Exploring a nanobody interface with a DUF6922 protein

The target, a DUF6922 domain-containing protein from Flavobacteriales (possibly a single domain of it): MDFEKAYKTIIVRIIEHRKQDEIDKIVHFYGHEKVIKTIRDEIYFLPNYAIDRAIRFFPELKKEEMYCYLNRKDNPYHWI

The starting nanobody: QVQLQESGGGLVQPGGSLRLSCAASGSVDNIYNMGWYRQDPGKGRELVALIYSYGYISYAGSVKGRFTISRDNAKNTVYLEMSSLKPEDTAVYYCNAKQLLDDYDFLNFWGQGTQVTVSS

Co-folded model of the target and the binder:
Amino acid sequence: MDFEKAYKTIIVRIIEHRKQDEIDKIVHFYGHEKVIKTIRDEIYFLPNYAIDRAIRFFPELKKEEMYCYLNRKDNPYHWI
Amino acid sequence: QVQLQESGGGLVQPGGSLRLSCAASGSVDNIYNMGWYRQDPGKGRELVALIYSYGYISYAGSVKGRFTISRDNAKNTVYLEMSSLKPEDTAVYYCNAKQLLDDYDFLNFWGQGTQVTVSS
């Protein structure tokens, strides 16, 4: 797998499955800034628990600035 | 247990400078990040500056260019050098450390807080 082309999928899987040593590895490979920008600006969907975990790992993330959370504002789940 | 001792707060005029210190003691291994948060009365704590164990530093937009976080590994101490202070920087400043508990969780440790007041 070309890690430079599949970085979104890799980062989503790591955040959802959340071993700390794996997060450290993706930060070392991609760099902190790219990991943060990917989580904030590029990932279309994360479940609520994964959003919370991302913020726990990276406290500079703000839920209200994350694409996956902003995308949820049109989510019909708000009627349930 | 990690104990955090904050110091360096006080009263300063607008445009002035302060240096906050946070000395960590106790079981200080496996700290993932340390940072400074601030709190206005009646509000939650806002992240100000953060330093990760691997050296990456992040700032809140409102303080970028004016505040500098640093760490002295020999002293287990984190500093916040604040310059060009504004009245809106007035708050209680808290030091935080996140220590890895296991692969999935960490413990949060907080200092007692130190008051920074920027007079108008």

The site comprises target H17 to D21, I23, D24, V27, H32, E33, R53 and R56 to E60, a mix of helix and loop. The nanobody's CDR2 loop lies against target V27, H32 and F58 to E60, while CDR3 reaches R18 to Q20, R56 and F57. Numbering runs sequentially along each chain, without an antibody scheme. All structures and effects on binding here are computed, not measured. Each design is compared with the parent, the best design so far, and replacements are always in the binder.

1. What follows from Y to D at position 32 with Y to F at position 52? Binder Y32 only grazes target Q20, I23, D24, F57 and F58. Y52 packs against target H32, F58 and E60 and hydrogen-bonds to E60. Result: The pair is disfavored by the calculation, and no reliable pose emerges. Aspartate may repel target D24, and phenylalanine lacks the hydroxyl for E60, but the effects cannot be separated.

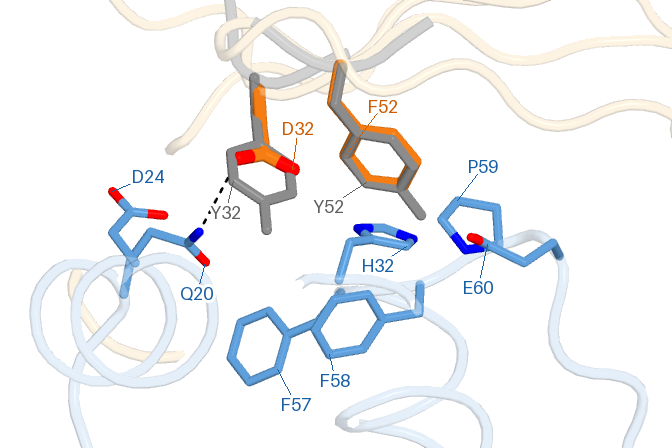
Y to D at 32 and Y to F at 52 near target D24, H32 and E60, with old side chains gray, new ones orange and target residues blue. Each close-up shows one of several predicted models, with close polar atoms joined by dashes; the text goes by what most predictions agree on, which may be fewer bonds.

2. How does Y to R at position 104 fare? The tyrosine rests against target R18 and K19. Result: The calculation is indifferent, and the parent stays. The arginine sits near the like charge of target R53 and the packing goes, suggesting that this packing contributes little.

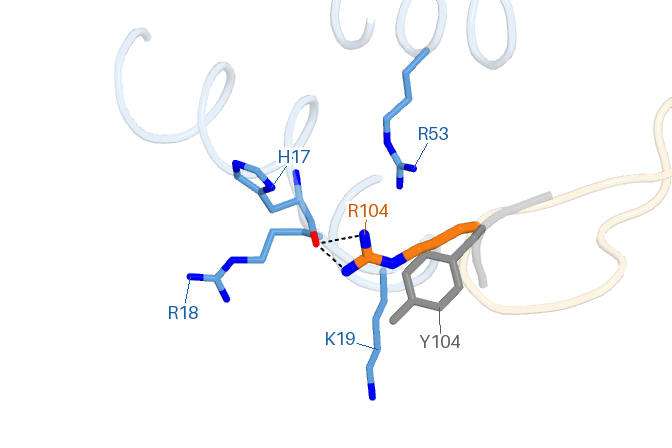
Y to R at 104, with target R18, K19 and R53.

3. What about D to G at position 105? The aspartate forms a salt bridge with target R56. Result: The design is neither favored nor disfavored, and is not kept. Glycine makes no lasting contact, and binder D103 loses its backbone hydrogen bond to target Q20. Both interactions seem dispensable here.

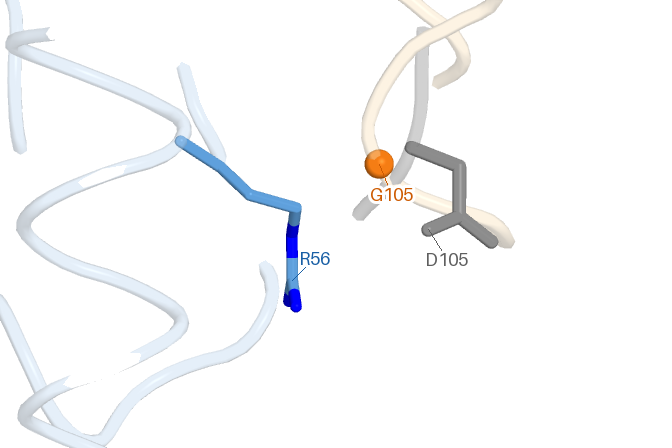
D to G at 105, with target R56.

4. What happens with Y to M at position 54 and S to M at position 58? Binder Y54 packs on target V27 and H32, hydrogen-bonding to the histidine, while S58 touches target E60. Result: The calculation strongly disfavors this design and cannot place it with confidence. Losing the ring and hydroxyl at 54, or crowding at 58, could be responsible.

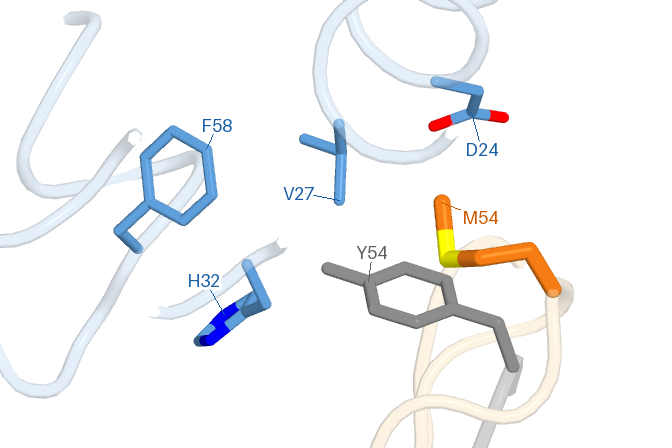
Y to M at 54, with target D24, V27, H32 and F58.

5. How does Y to R at position 32 compare? The tyrosine just brushes target Q20, I23, D24, F57 and F58. Result: Arginine is strongly favored by the calculation, and this design becomes the parent. It packs against target D24, forms a salt bridge with it and hydrogen-bonds to the backbone of F57. A long, positive side chain apparently suits a spot offering both a carboxylate and a backbone oxygen.

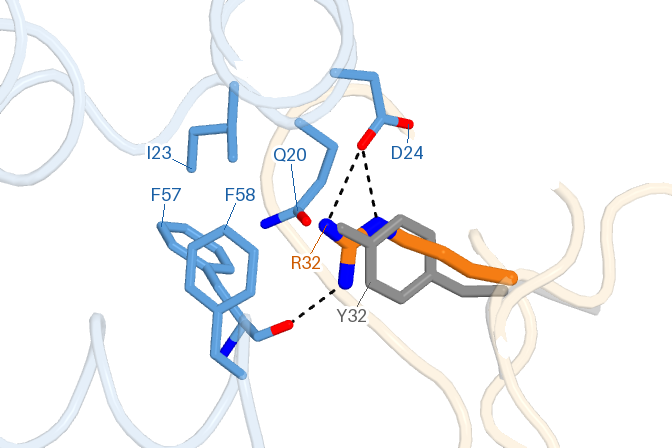
Y to R at 32, with target Q20, D24 and F57.

6. What comes of R to Q at position 32 with L to F at position 100? Binder R32 engages target D24 and the F57 backbone, and L100 lies against target Q20. Result: The calculation disfavors the combination. Q32 hardly reaches target F57, while F100 packs on Q20 and F57. Elsewhere the binder gains packing on target P59, E33 and R56 but loses contacts with K19 and Q20. The missing salt bridge is a plausible cause, though F100 may contribute.

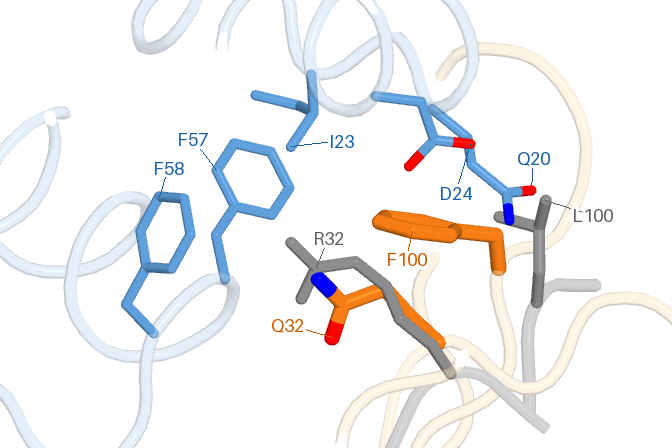
R to Q at 32 and L to F at 100, with target Q20, D24 and F57.

7. What does L to D at position 50 do? The leucine packs against target P59. Result: This replacement is heavily disfavored by the calculation, with no dependable pose. It probably trades a nonpolar contact for a partly buried negative charge beside target E60.

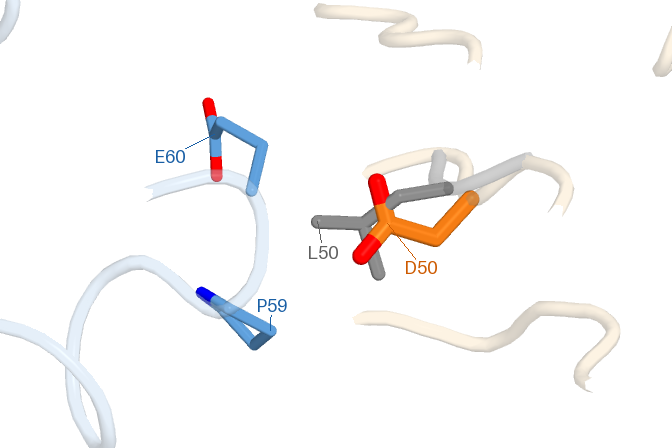
L to D at 50, laid onto the parent's pose, with target P59 and E60.

8. And Y to V at position 52? The tyrosine contacts target H32, F58 and E60, with a hydrogen bond to E60. Result: Valine is strongly disfavored by the calculation, and the pose becomes uncertain. It is likely too short to span these residues, and it has no hydroxyl.

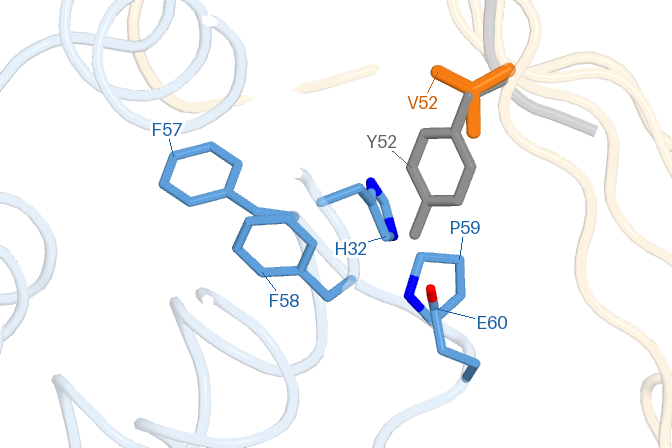
Y to V at 52, with target H32, F58 and E60.

9. What follows from N to T at position 33 with L to R at position 100? Binder N33 skims target P59, and L100 packs on target Q20. Result: The calculation favors the pair, making this the new parent. T33 still only skims P59, but R100 packs on and hydrogen-bonds to Q20 and forms salt bridges with target D21 and D24. Binder R32 now packs on target F57, and the backbones of binder D102 and D105 bond to Q20. Charge pairing is a likely explanation, although neither replacement is tested alone.

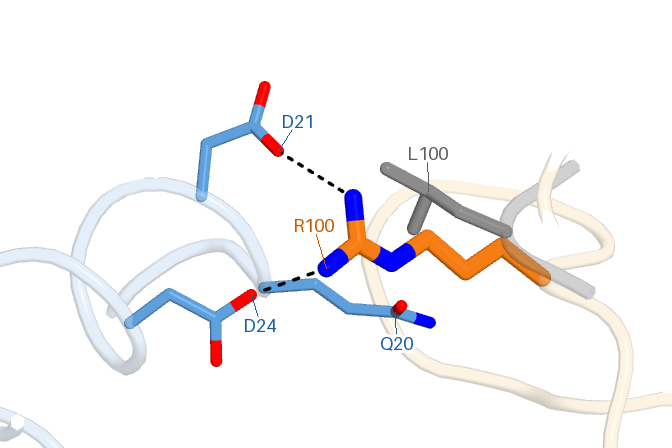
L to R at 100, with target Q20, D21 and D24.

10. How do S to A at position 58 and N to D at position 108 fare? Binder S58 touches target E60, while N108 has no steady contact. Result: The calculation shows no real preference, so the parent stands. Alanine still touches E60 and D108 stays clear of the target. The serine hydroxyl appears unnecessary.

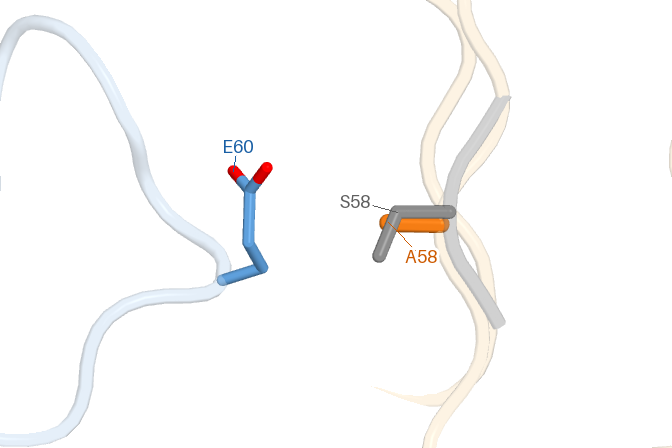
S to A at 58, with target E60.

11. What about L to F at position 50 with Y to A at position 52? Binder L50 packs on target P59 and E60, and Y52 on target H32, F58 and E60, bonding to the last. Result: Together they are sharply disfavored by the calculation, and no convincing pose is found. Alanine may fail as valine does, leaving the effect of F50 unknown.

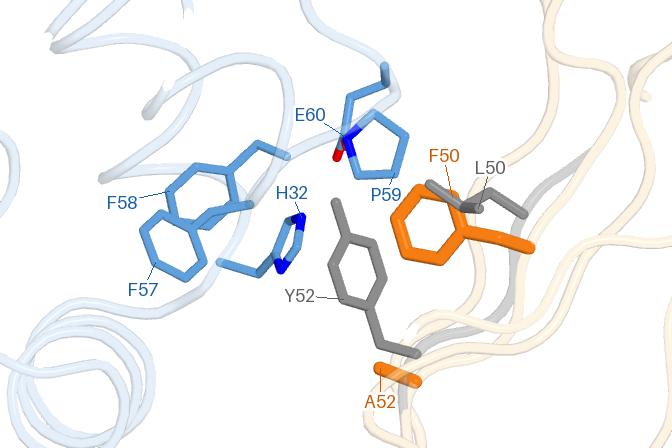
L to F at 50 and Y to A at 52, with target H32 and F57 to E60.

12. What happens with I to P at position 57 and F to L at position 106? Binder I57 makes no steady contact, whereas F106 packs on target Q20, R56 and F57. Result: The calculation rates this level with the parent, which stays. The proline makes no contact either, and leucine keeps R56 and F57. Binder Y104 gains a backbone hydrogen bond to R56, while L50 loses touch with target E60. A ring seems optional at 106.

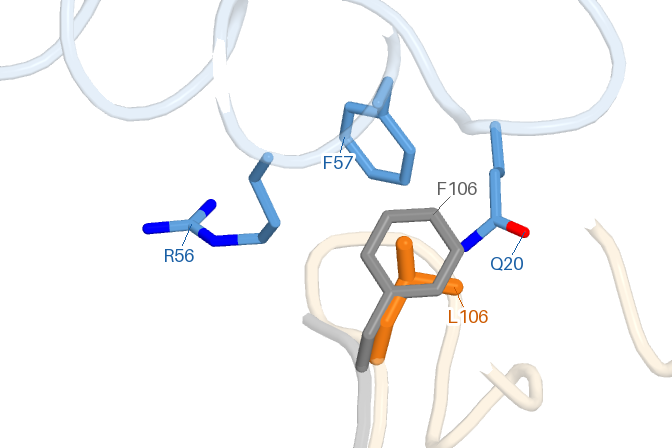
F to L at 106, with target Q20, R56 and F57.

13. What does V to I at position 28 do? The valine has no regular contact with the target. Result: It is neither favored nor disfavored, and is not retained. Isoleucine also stays off the target, as might be expected of so mild a change.

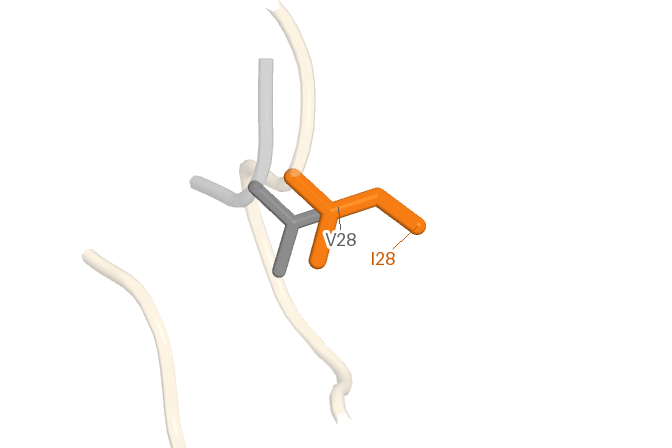
V to I at 28, with no target residue close enough to draw.

14. How does M to E at position 34 fare with F to L at position 106? Binder M34 has no steady target contact, and F106 lies on target Q20, R56 and F57. Result: This pair is favored by the calculation and becomes the parent. E34 makes no contact and L106 keeps only F57. Binder T33 and Y104 gain packing on target P59 and R18, respectively, while D105 loses its backbone bond to Q20. The contacts do not clearly explain the gain, and E34 is never tested alone.

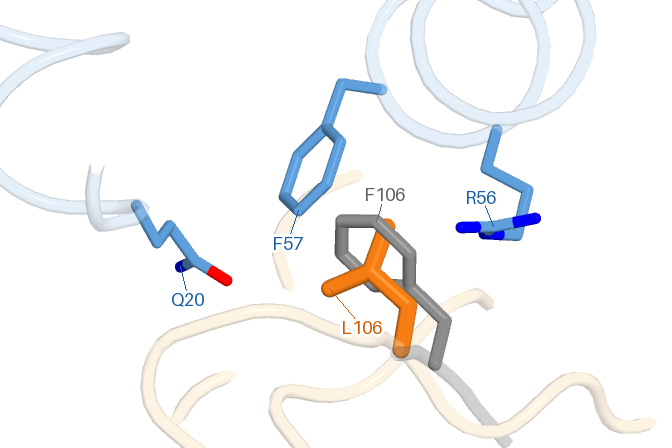
F to L at 106, with target Q20, R56 and F57.

15. What comes of R to V at position 32 with Y to T at position 56? Binder R32 pairs with target D24 and both bonds to and packs on F57. Binder Y56 packs on target H32 and E33, hydrogen-bonding to E33. Result: The calculation strongly disfavors the design. V32 touches only target Q20, and T56 only H32. Salt bridges from binder R100 to target D21 and binder D103 to target K19 also vanish, as does L50's packing on E60. The shorter side chains probably cannot reach their polar partners, and either could account for the drop.

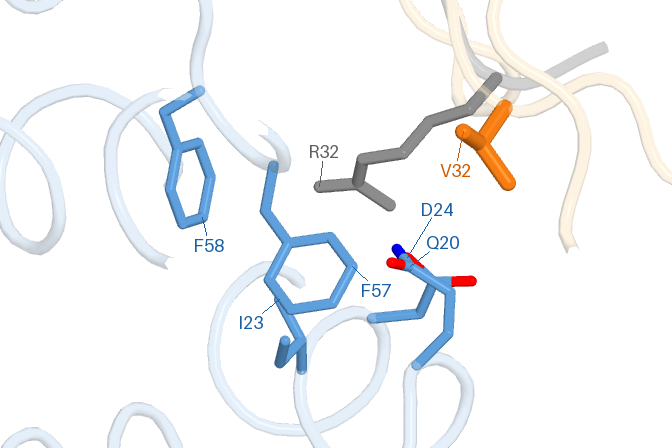
R to V at 32, with target Q20, D24 and F57.

16. What about Y to W at position 52? The tyrosine packs on target H32, F58, P59 and E60 and hydrogen-bonds to E60. Result: Tryptophan is strongly disfavored by the calculation. It keeps the packing but loses the hydrogen bond. Binder T33 and S58 lose their contacts, although D105 and L106 gain contact with target Q20. Every replacement tried at 52 lacks the hydroxyl, suggesting that it matters, perhaps along with ring size.

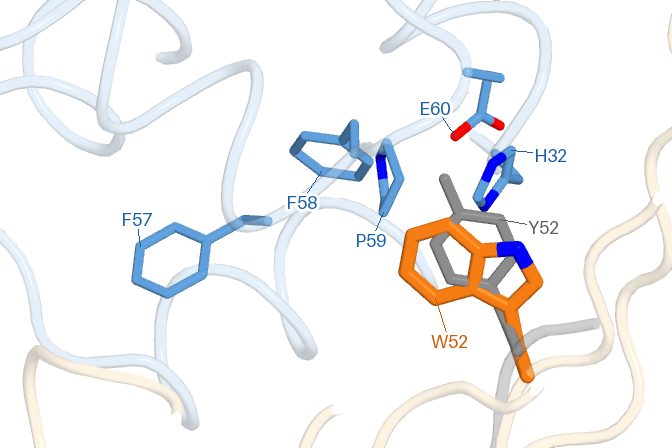
Y to W at 52, with target H32 and F57 to E60.

17. How do S to A at position 58 and L to Y at position 101 compare? Binder S58 rests on target E60, and L101 has no steady contact. Result: The calculation sees little difference, and the parent remains. Alanine keeps the E60 contact, and tyrosine only grazes target Q20, probably too lightly to matter.

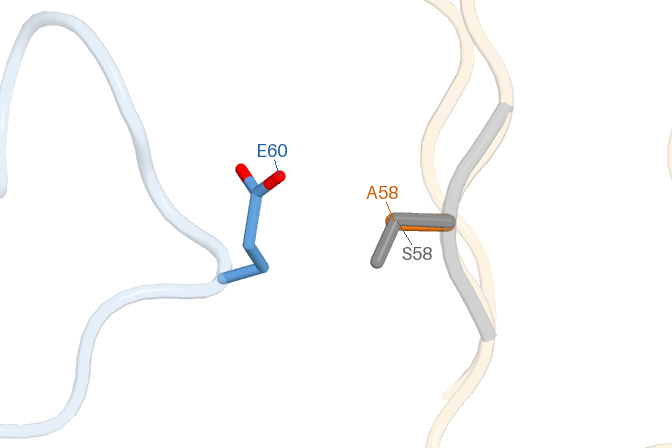
S to A at 58, with target E60.

18. What follows from L to E at position 50 with D to T at position 103? Binder L50 packs on target P59 and E60. D103 packs on and forms a salt bridge with target K19, and its backbone bonds to that of Q20. Result: The pair is heavily disfavored by the calculation and yields no trustworthy pose. Another acid beside target E60 may repeat the problem of design 7, though losing the K19 salt bridge could also count.

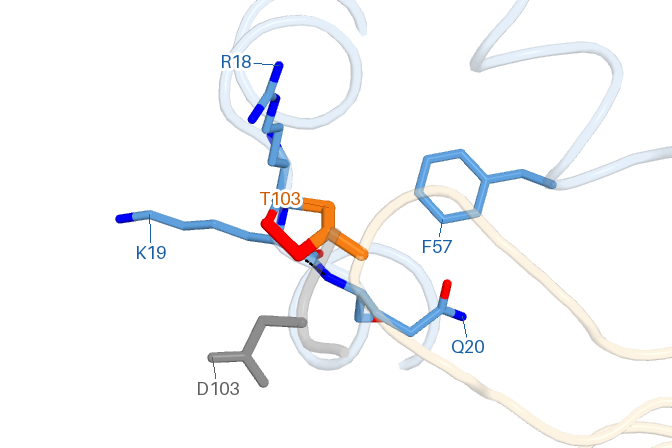
D to T at 103, with target R18, K19, Q20 and F57.

The best overall is design 14, which carries R32, T33, E34, R100 and L106. The calculation strongly favors it over the start and models its interface with confidence.

Its sequence: QVQLQESGGGLVQPGGSLRLSCAASGSVDNIRTEGWYRQDPGKGRELVALIYSYGYISYAGSVKGRFTISRDNAKNTVYLEMSSLKPEDTAVYYCNAKQRLDDYDLLNFWGQGTQVTVSS

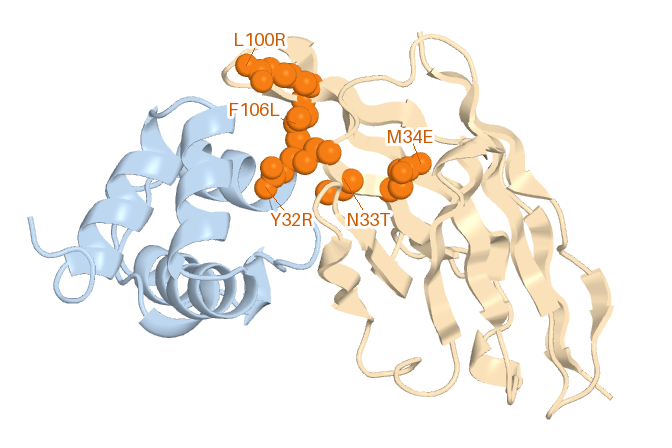
The final complex, with the target pale blue, the binder pale orange and side chains that differ from the start as orange spheres.

What does this target want from a binder? The predictions favor arginine at binder position 32, reaching target D24 and the F57 backbone, and tyrosine at 52, packing on target H32 and F58 to E60 while bonding to E60. They favor leucine at 50 against target P59. With evidence only from paired replacements, they also support arginine at 100 for target Q20 and D21, tyrosines at 54 and 56 for target V27, H32 and E33, and possibly aspartate at 103 for target K19. A small side chain suffices at binder 58 and leucine at 106, while 28, 104 and 105 tolerate the changes tried. The predictions argue against acids at 50, shorter uncharged or acidic side chains at 32, and replacing the tyrosine at 52, even with another aromatic ring.